The target was a RelE/StbE family addiction module toxin from Bacteroides: MKIQYDIEAKRQIGEIFKYGKMKFGVQTALKYKEKLREKISTLKQNPLIGNIEWLLTDEEHEYRFLLVKPYKIIYSIKGDIIRIHLFWHIHRNPDILKDYPIGVCEEVSPYGKM

The starting antibody Fv, with heavy (HC) and light (LC) chains each numbered sequentially, was: VH: QVQLQESGPGLVKPSETLSLTCTVSGFSMSDVFLHWVRQAPGKGLEWLGVILTRGKKFYNTPFTSRLTISVDTSKNQFSLKLSSVTAADTAVYYCARADGTAIDHWGQGTLVTVSS VL: EIVLTQSPDFQSVTPKEKVTITCRASQSVIRDLHWYQQKPDQSPKLLIKHATTLDSGIPSRFSGSGSGTDFTLTINSLEAEDAATYYCQQTFVLPPTFGQGTKLEIK

The predicted pose of the binder on its target:
Amino acid sequence: MKIQYDIEAKRQIGEIFKYGKMKFGVQTALKYKEKLREKISTLKQNPLIGNIEWLLTDEEHEYRFLLVKPYKIIYSIKGDIIRIHLFWHIHRNPDILKDYPIGVCEEVSPYGKM
Amino acid sequence: QVQLQESGPGLVKPSETLSLTCTVSGFSMSDVFLHWVRQAPGKGLEWLGVILTRGKKFYNTPFTSRLTISVDTSKNQFSLKLSSVTAADTAVYYCARADGTAIDHWGQGTLVTVSS
Amino acid sequence: EIVLTQSPDFQSVTPKEKVTITCRASQSVIRDLHWYQQKPDQSPKLLIKHATTLDSGIPSRFSGSGSGTDFTLTINSLEAEDAATYYCQQTFVLPPTFGQGTKLEIK
């Protein structure tokens, strides 16, 4: 199985590292980034280990999450590819996740991702 | 004003199918999660299942083989069918909605008794 | 499945006193825990969502606190109409689960 990061997930990793470096120093930020990477890599051997994220899941897409506090790592599986969609901070209102544009933006639209 | 109202037979014979309808008003069913919850007399709340805003359904593990939840948007209704009922299925049945994770509106509930 | 255990199961309380009800989860639900009130012969009513947020129209004498595994519903200055059964619910993972309930009666 191969792991792919969506553009939004790549951006969020950058922001998480930047915040961690500024607030806690480079070594702490690197350790946390490695912790995220290690947790995500466990999906290669056990892709269904994450809990179902029912706020996002629909008939066509089953989203799951891993927890590395303070982030939920939202992912899905298509064939042999594990897609990392976003990093969701657990202090954000979970009701906002229900309307997050992952599932809605699967349709082609010039402005469908809002 | 958001309203949900259960309807259906109050008495069902053992081994038959319990069938309930929830009629809604004051909101679009496509905007919310739609739940069924039951409560046996004198007991706590038991979650049965949910229909998500995008049509995906989840059922509680003990009910996966017997429970069907469906939506009829043209009638502003969603339904519950529970097959092969026994006396253990006697309960007040609630339909409910959630605009998020918390159930923010409940129907008044309807008692269904399973008896010969 | 996440089991929610409430304490106490039953409490007889005097009006105007402070009441505390606890809910303990078998594993962390972060803040995805909600409180409902069910008066006799009525449907449940949402009181508090996401551990601490009062639902619209709920009196300010109700408050919620906690995160992770330990949660508390507090009623400051109990009123007679607060006689009811109170349930916590987690929605962090499927299936959503309810606590067994806490029944409050007025002395």

All structures and binding changes described here were predicted by computation, and none was measured in the laboratory.

The first mutant changed T to S at LC position 91, in CDR-L3, where threonine lay against target W54 and made a backbone hydrogen bond to it. The mutation was predicted to render the antibody neither more nor less potent at binding. Serine kept the hydrogen bond but lost the packing, suggesting that the threonine methyl group contributed little.

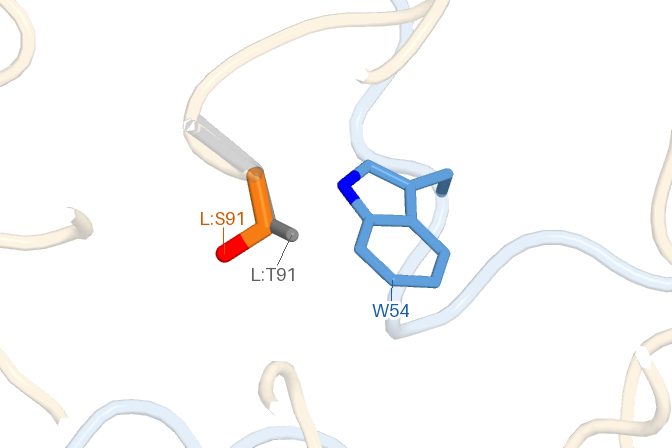
T to S at LC position 91 beside target W54, with the old side chain in gray, the new one in orange and the target in blue. In every panel, a dashed line is a polar contact in that particular model; a bond that most other predictions lack is treated as absent in the text.

In CDR-H3, HC T101 touched target L55 and formed a backbone hydrogen bond to target D95. For T to Y at this position, the computed change in binding was negligible. Tyrosine covered target W54 and L55 and hydrogen-bonded to E53 and K72, while LC R31 engaged target H91. However, the backbone bonds from this position and from LC T91 disappeared, so gains and losses may have cancelled.

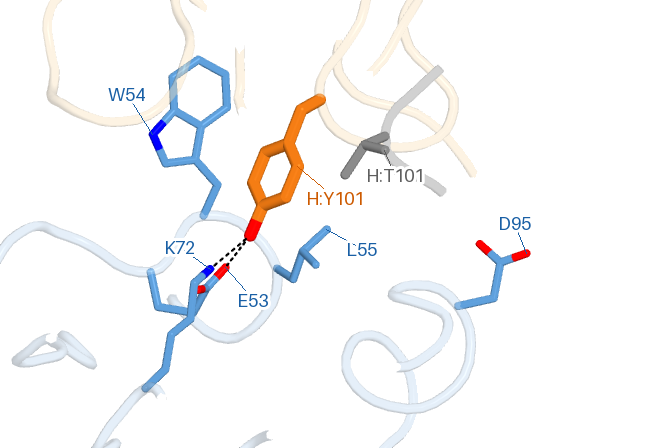
T to Y at HC position 101, with target E53, W54, L55, K72 and D95.

R to F at LC position 31 replaced a CDR-L1 arginine that only grazed target H91. This mutant was predicted to be on par with the best design so far. The ring settled against target H91 and P94, but the added nonpolar contact apparently offered no net advantage.

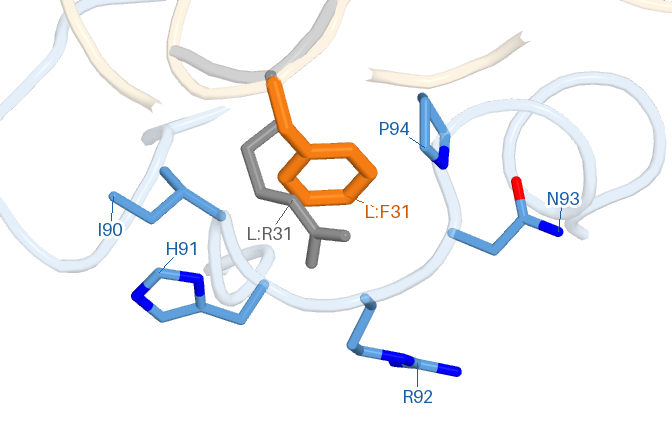
R to F at LC position 31, with target I90 through P94.

HC G100, in CDR-H3, lay at the fringe of target D95 and K98. G to D at this position rendered the antibody less potent in predicted binding. Aspartate found no stable partner, and the salt bridge from HC D99 to target K98, the contact of HC F33 with that lysine and the backbone bond from HC T101 to target D95 were all lost. The loop may have needed glycine's flexibility, or the new charge may have been repelled by target D95.

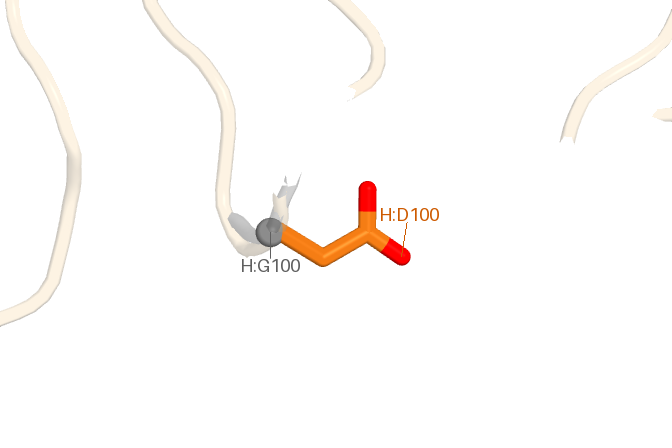
G to D at HC position 100, with the old binder superimposed on the new pose.

R to H at HC position 54 altered a CDR-H2 residue resting against target D58. The modelled binding showed no appreciable change. Histidine kept the contact, which suggested that a full positive charge was unnecessary here in the starting design.

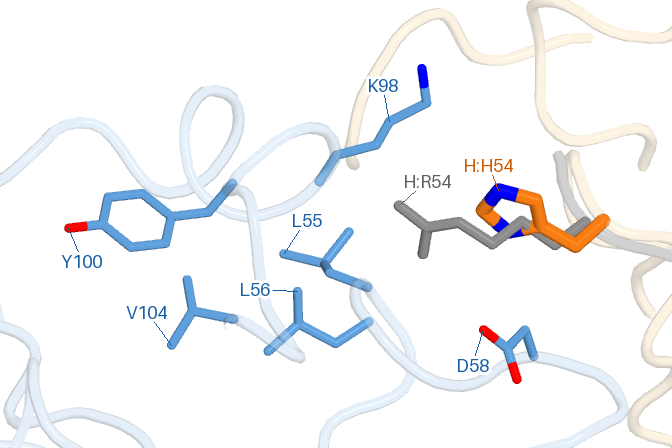
R to H at HC position 54, with target L56, D58, K98 and Y100.

T to I at HC position 101 removed the hydroxyl from the residue contacting target L55 and D95. The mutant was expected to bind about as well as the best design so far. Isoleucine, β-branched like threonine, preserved the L55 contact and the backbone bond to D95 and also reached target W54. The similar shape probably explained the tolerance.

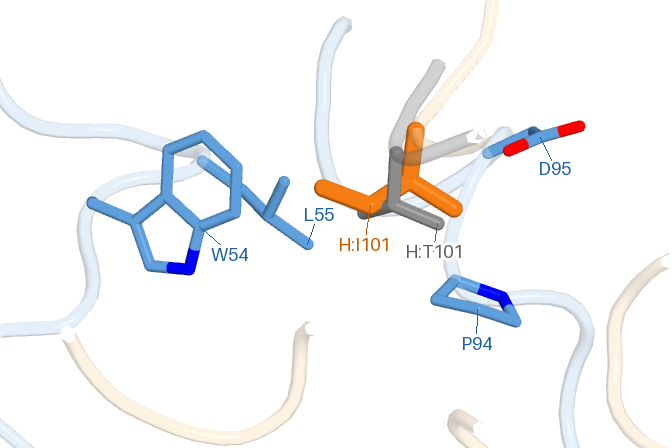
T to I at HC position 101, with target W54, L55, P94 and D95.

T to E at LC position 91 put a charge where threonine had packed against and hydrogen-bonded to target W54. This left predicted potency essentially unaltered. Glutamate retained only the backbone bond. Meanwhile, target K98 exchanged its salt bridge with HC D99 for backbone hydrogen bonds from HC A98, D99 and G100, possibly an even trade.

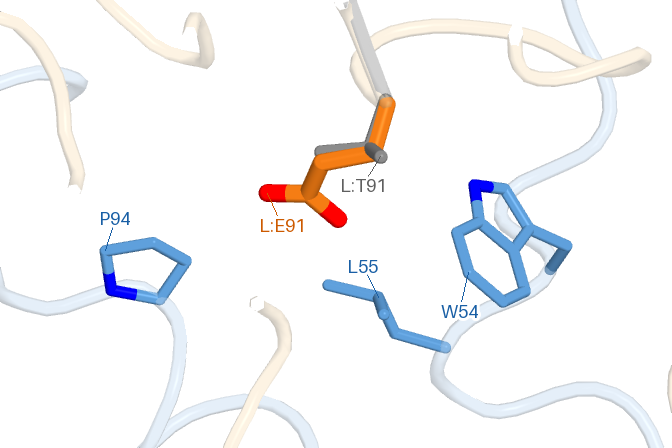
T to E at LC position 91, with target W54, L55 and P94.

LC F92, in CDR-L3, leaned on target F65. For F to A at this position, no clear binding change was computed. Alanine scarcely reached target W54 and F65, but LC I30 gained contacts with target L67 and K72, which may have compensated for the missing ring.

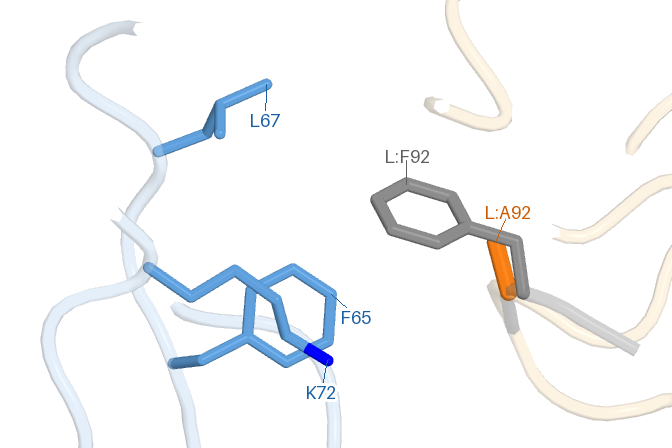
F to A at LC position 92, with target F65, L67 and K72.

R to G at HC position 54 deleted the side chain that met target D58. The prediction placed this mutant level with the best design so far, still the starting antibody. Glycine merely brushed target D58 and E59, and HC T101 gained contact with target W54. As with histidine, arginine appeared dispensable in this background.

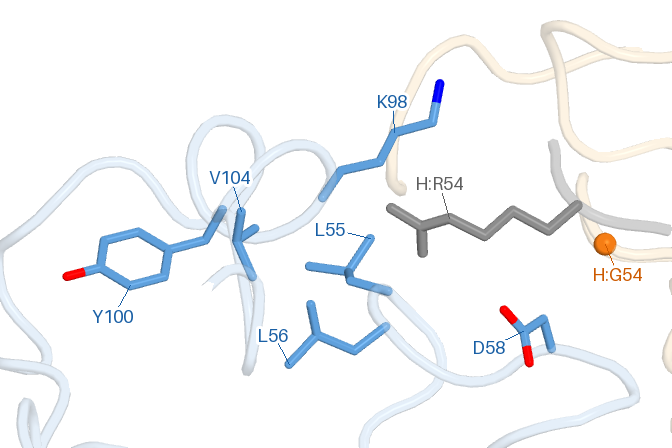
R to G at HC position 54, with target L56, D58, K98 and Y100.

LC P96, in CDR-L3, was one of several residues surrounding target W54. P to L at this position rendered the antibody a more potent binder in the model, and the mutation was carried forward. Leucine maintained the contact, HC F58 joined it against the tryptophan, and LC V93 reached target F65. HC H35 lost touch with target W54, and the HC D99 salt bridge broke. A better hydrophobic fit around the indole probably outweighed these losses.

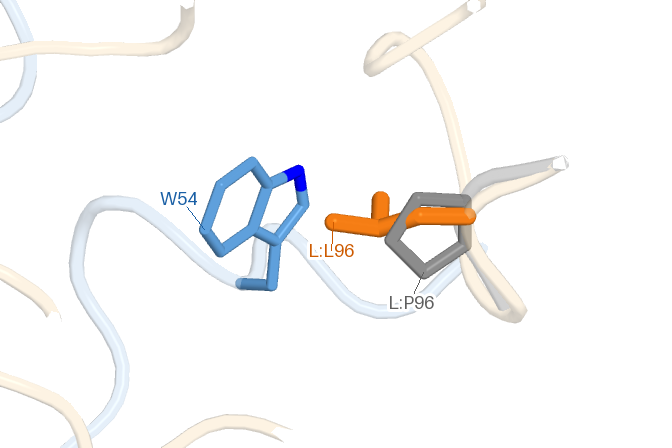
P to L at LC position 96, with target W54.

In this new background, T to W at HC position 101 replaced a residue that touched target L55 and bonded to target D95 through both backbone and side chain. The predicted change in binding was a large decrease. The complex could not be modelled with confidence, so no new contacts could be assigned. Since tyrosine and isoleucine had been tolerated, albeit before the LC mutation, the larger indole may have exceeded the available space.

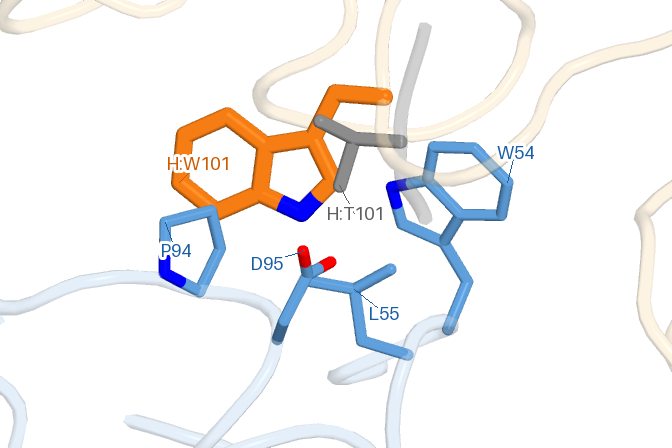
T to W at HC position 101, with target W54, L55, P94 and D95.

L to N at HC position 52 exchanged a CDR-H2 leucine lying against target W54 for a small amide. The mutant was predicted to be a better binder than the best design so far and took its place. Asparagine hydrogen-bonded to the backbone of target W54 and T57. Nearby, HC V50 gained contact with target W54, while HC R54 reached target L56 and bonded to the backbone of target Y100. The amide probably satisfied main-chain polar groups that leucine could only cover.

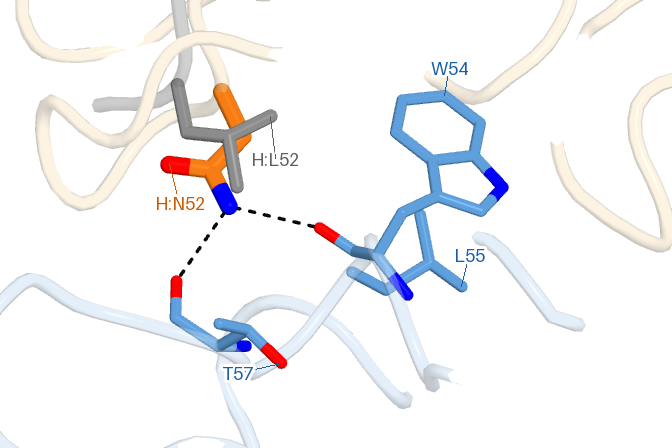
L to N at HC position 52, with target W54, L55 and T57.

LC D32, in CDR-L1, sat against target P94. D to S at this position made the antibody more potent in predicted binding, and serine was retained. It hardly touched the proline, and no new contacts explained the gain. Removing a carboxylate may have reduced the cost of desolvation or eased repulsion from target D95.

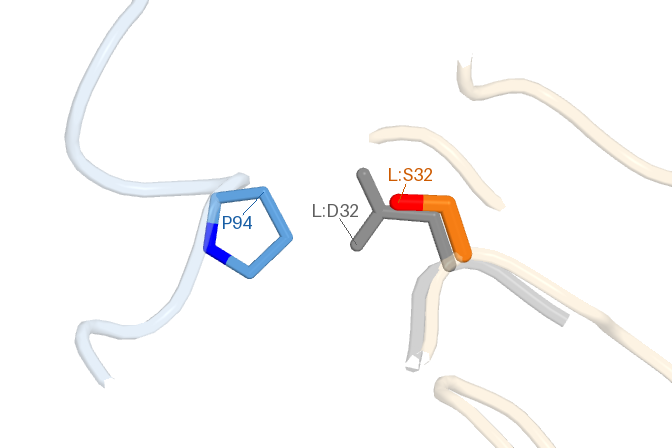
D to S at LC position 32, with target P94.

L to W at LC position 96 enlarged the leucine adjoining target W54. Computed binding fell sharply. The two tryptophans made contact, but the backbone bond from LC T91 to target W54 was lost, as was the bond from HC R54 to target Y100. A space suited to leucine probably could not take an indole without displacing the target.

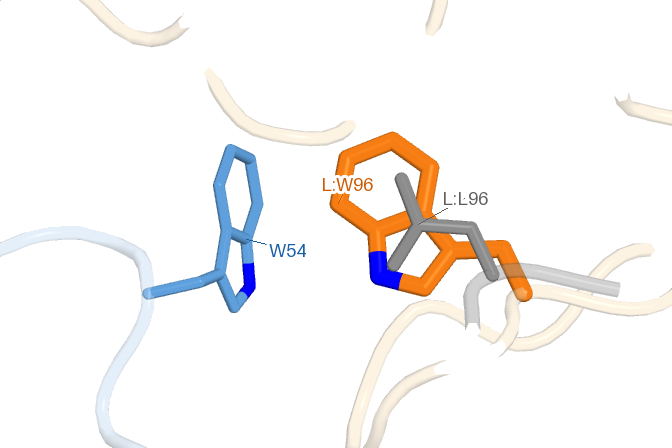
L to W at LC position 96, with target W54.

L to P at LC position 94 changed a CDR-L3 residue spanning target I52 and W54. The mutant was expected to match the best design so far. Proline held only W54, while HC N52 gained packing against that same residue, perhaps offsetting the loss.

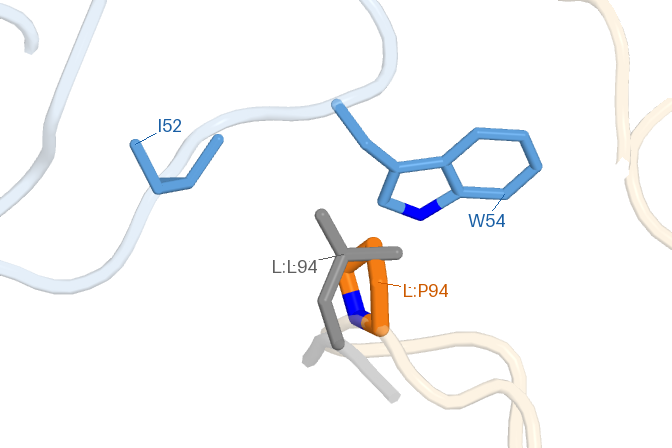
L to P at LC position 94, with target I52 and W54.

HC D99, in CDR-H3, by now made only glancing contact with target K98. D to L at this position neither raised nor lowered predicted potency. Leucine was just as loosely engaged, and with the salt bridge already gone there was presumably little to lose.

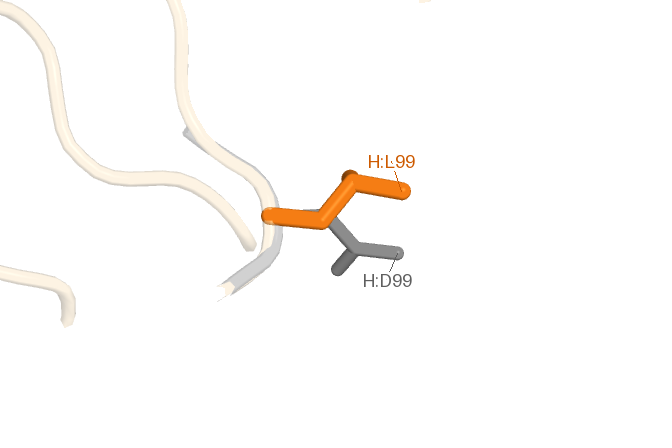
D to L at HC position 99.

LC H50, in CDR-L2, rested on target P94 and hydrogen-bonded to target D95. For H to T at this position, the modelled binding change was negligible. Threonine kept the proline contact without the hydrogen bond, implying that this bond added little.

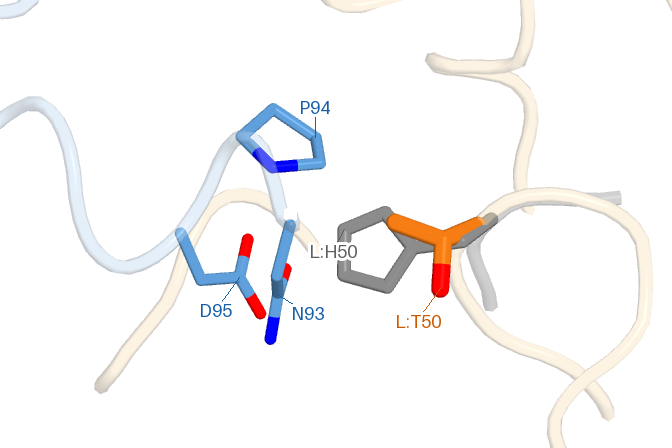
H to T at LC position 50, with target N93, P94 and D95.

K to R at HC position 56 replaced a CDR-H2 lysine that ran along target T57 and D58 and formed a salt bridge with E59. Predicted binding was on par with the best design so far. Arginine kept the packing, bonded to the backbone of target D58 and paired with target E62 instead, apparently an equivalent way of meeting this acidic stretch.

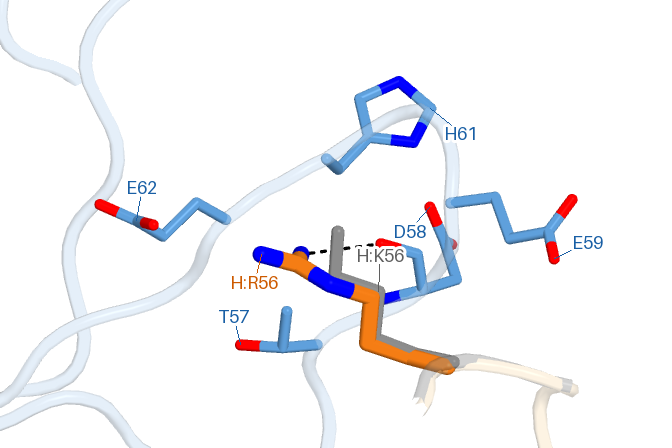
K to R at HC position 56, with target T57, D58, E59 and E62.

The best design overall combined P to L at LC position 96, L to N at HC position 52 and D to S at LC position 32. Its interface was modelled with confidence, and it was predicted to bind far better than the starting antibody.

Its sequence was: VH: QVQLQESGPGLVKPSETLSLTCTVSGFSMSDVFLHWVRQAPGKGLEWLGVINTRGKKFYNTPFTSRLTISVDTSKNQFSLKLSSVTAADTAVYYCARADGTAIDHWGQGTLVTVSS VL: EIVLTQSPDFQSVTPKEKVTITCRASQSVIRSLHWYQQKPDQSPKLLIKHATTLDSGIPSRFSGSGSGTDFTLTINSLEAEDAATYYCQQTFVLPLTFGQGTKLEIK

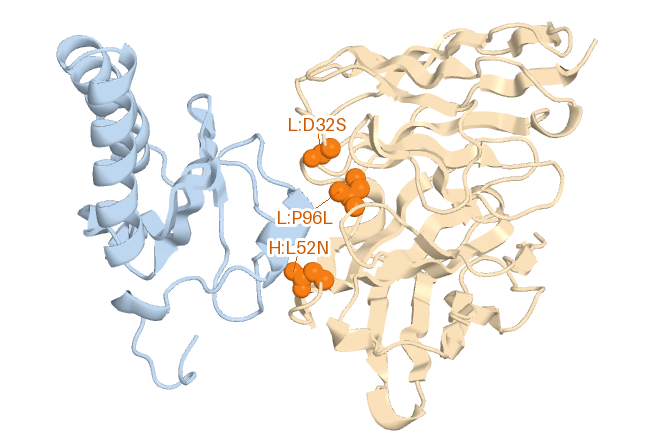
The final complex, with the target in pale blue, the binder in pale orange and the mutated side chains as orange spheres.

The predictions favored a binder that enclosed target W54 in a fitted hydrophobic pocket, formed by HC F33, V50 and F58 and LC L94 and L96, with a backbone hydrogen bond from LC position 91. Leucine served better than proline or tryptophan at LC position 96. Beside the pocket, they favored small, neutral polar residues: asparagine at HC position 52 to bond to the target's backbone, and serine at LC position 32 next to target P94.

The surrounding positions were more permissive. Either lysine or arginine at HC position 56 suited the target's acidic stretch, and threonine, isoleucine or tyrosine at HC position 101 could cover target L55, although extra contacts alone did not ensure better predicted binding. The choices to avoid were tryptophan at LC position 96 or HC position 101, and aspartate in place of glycine at HC position 100.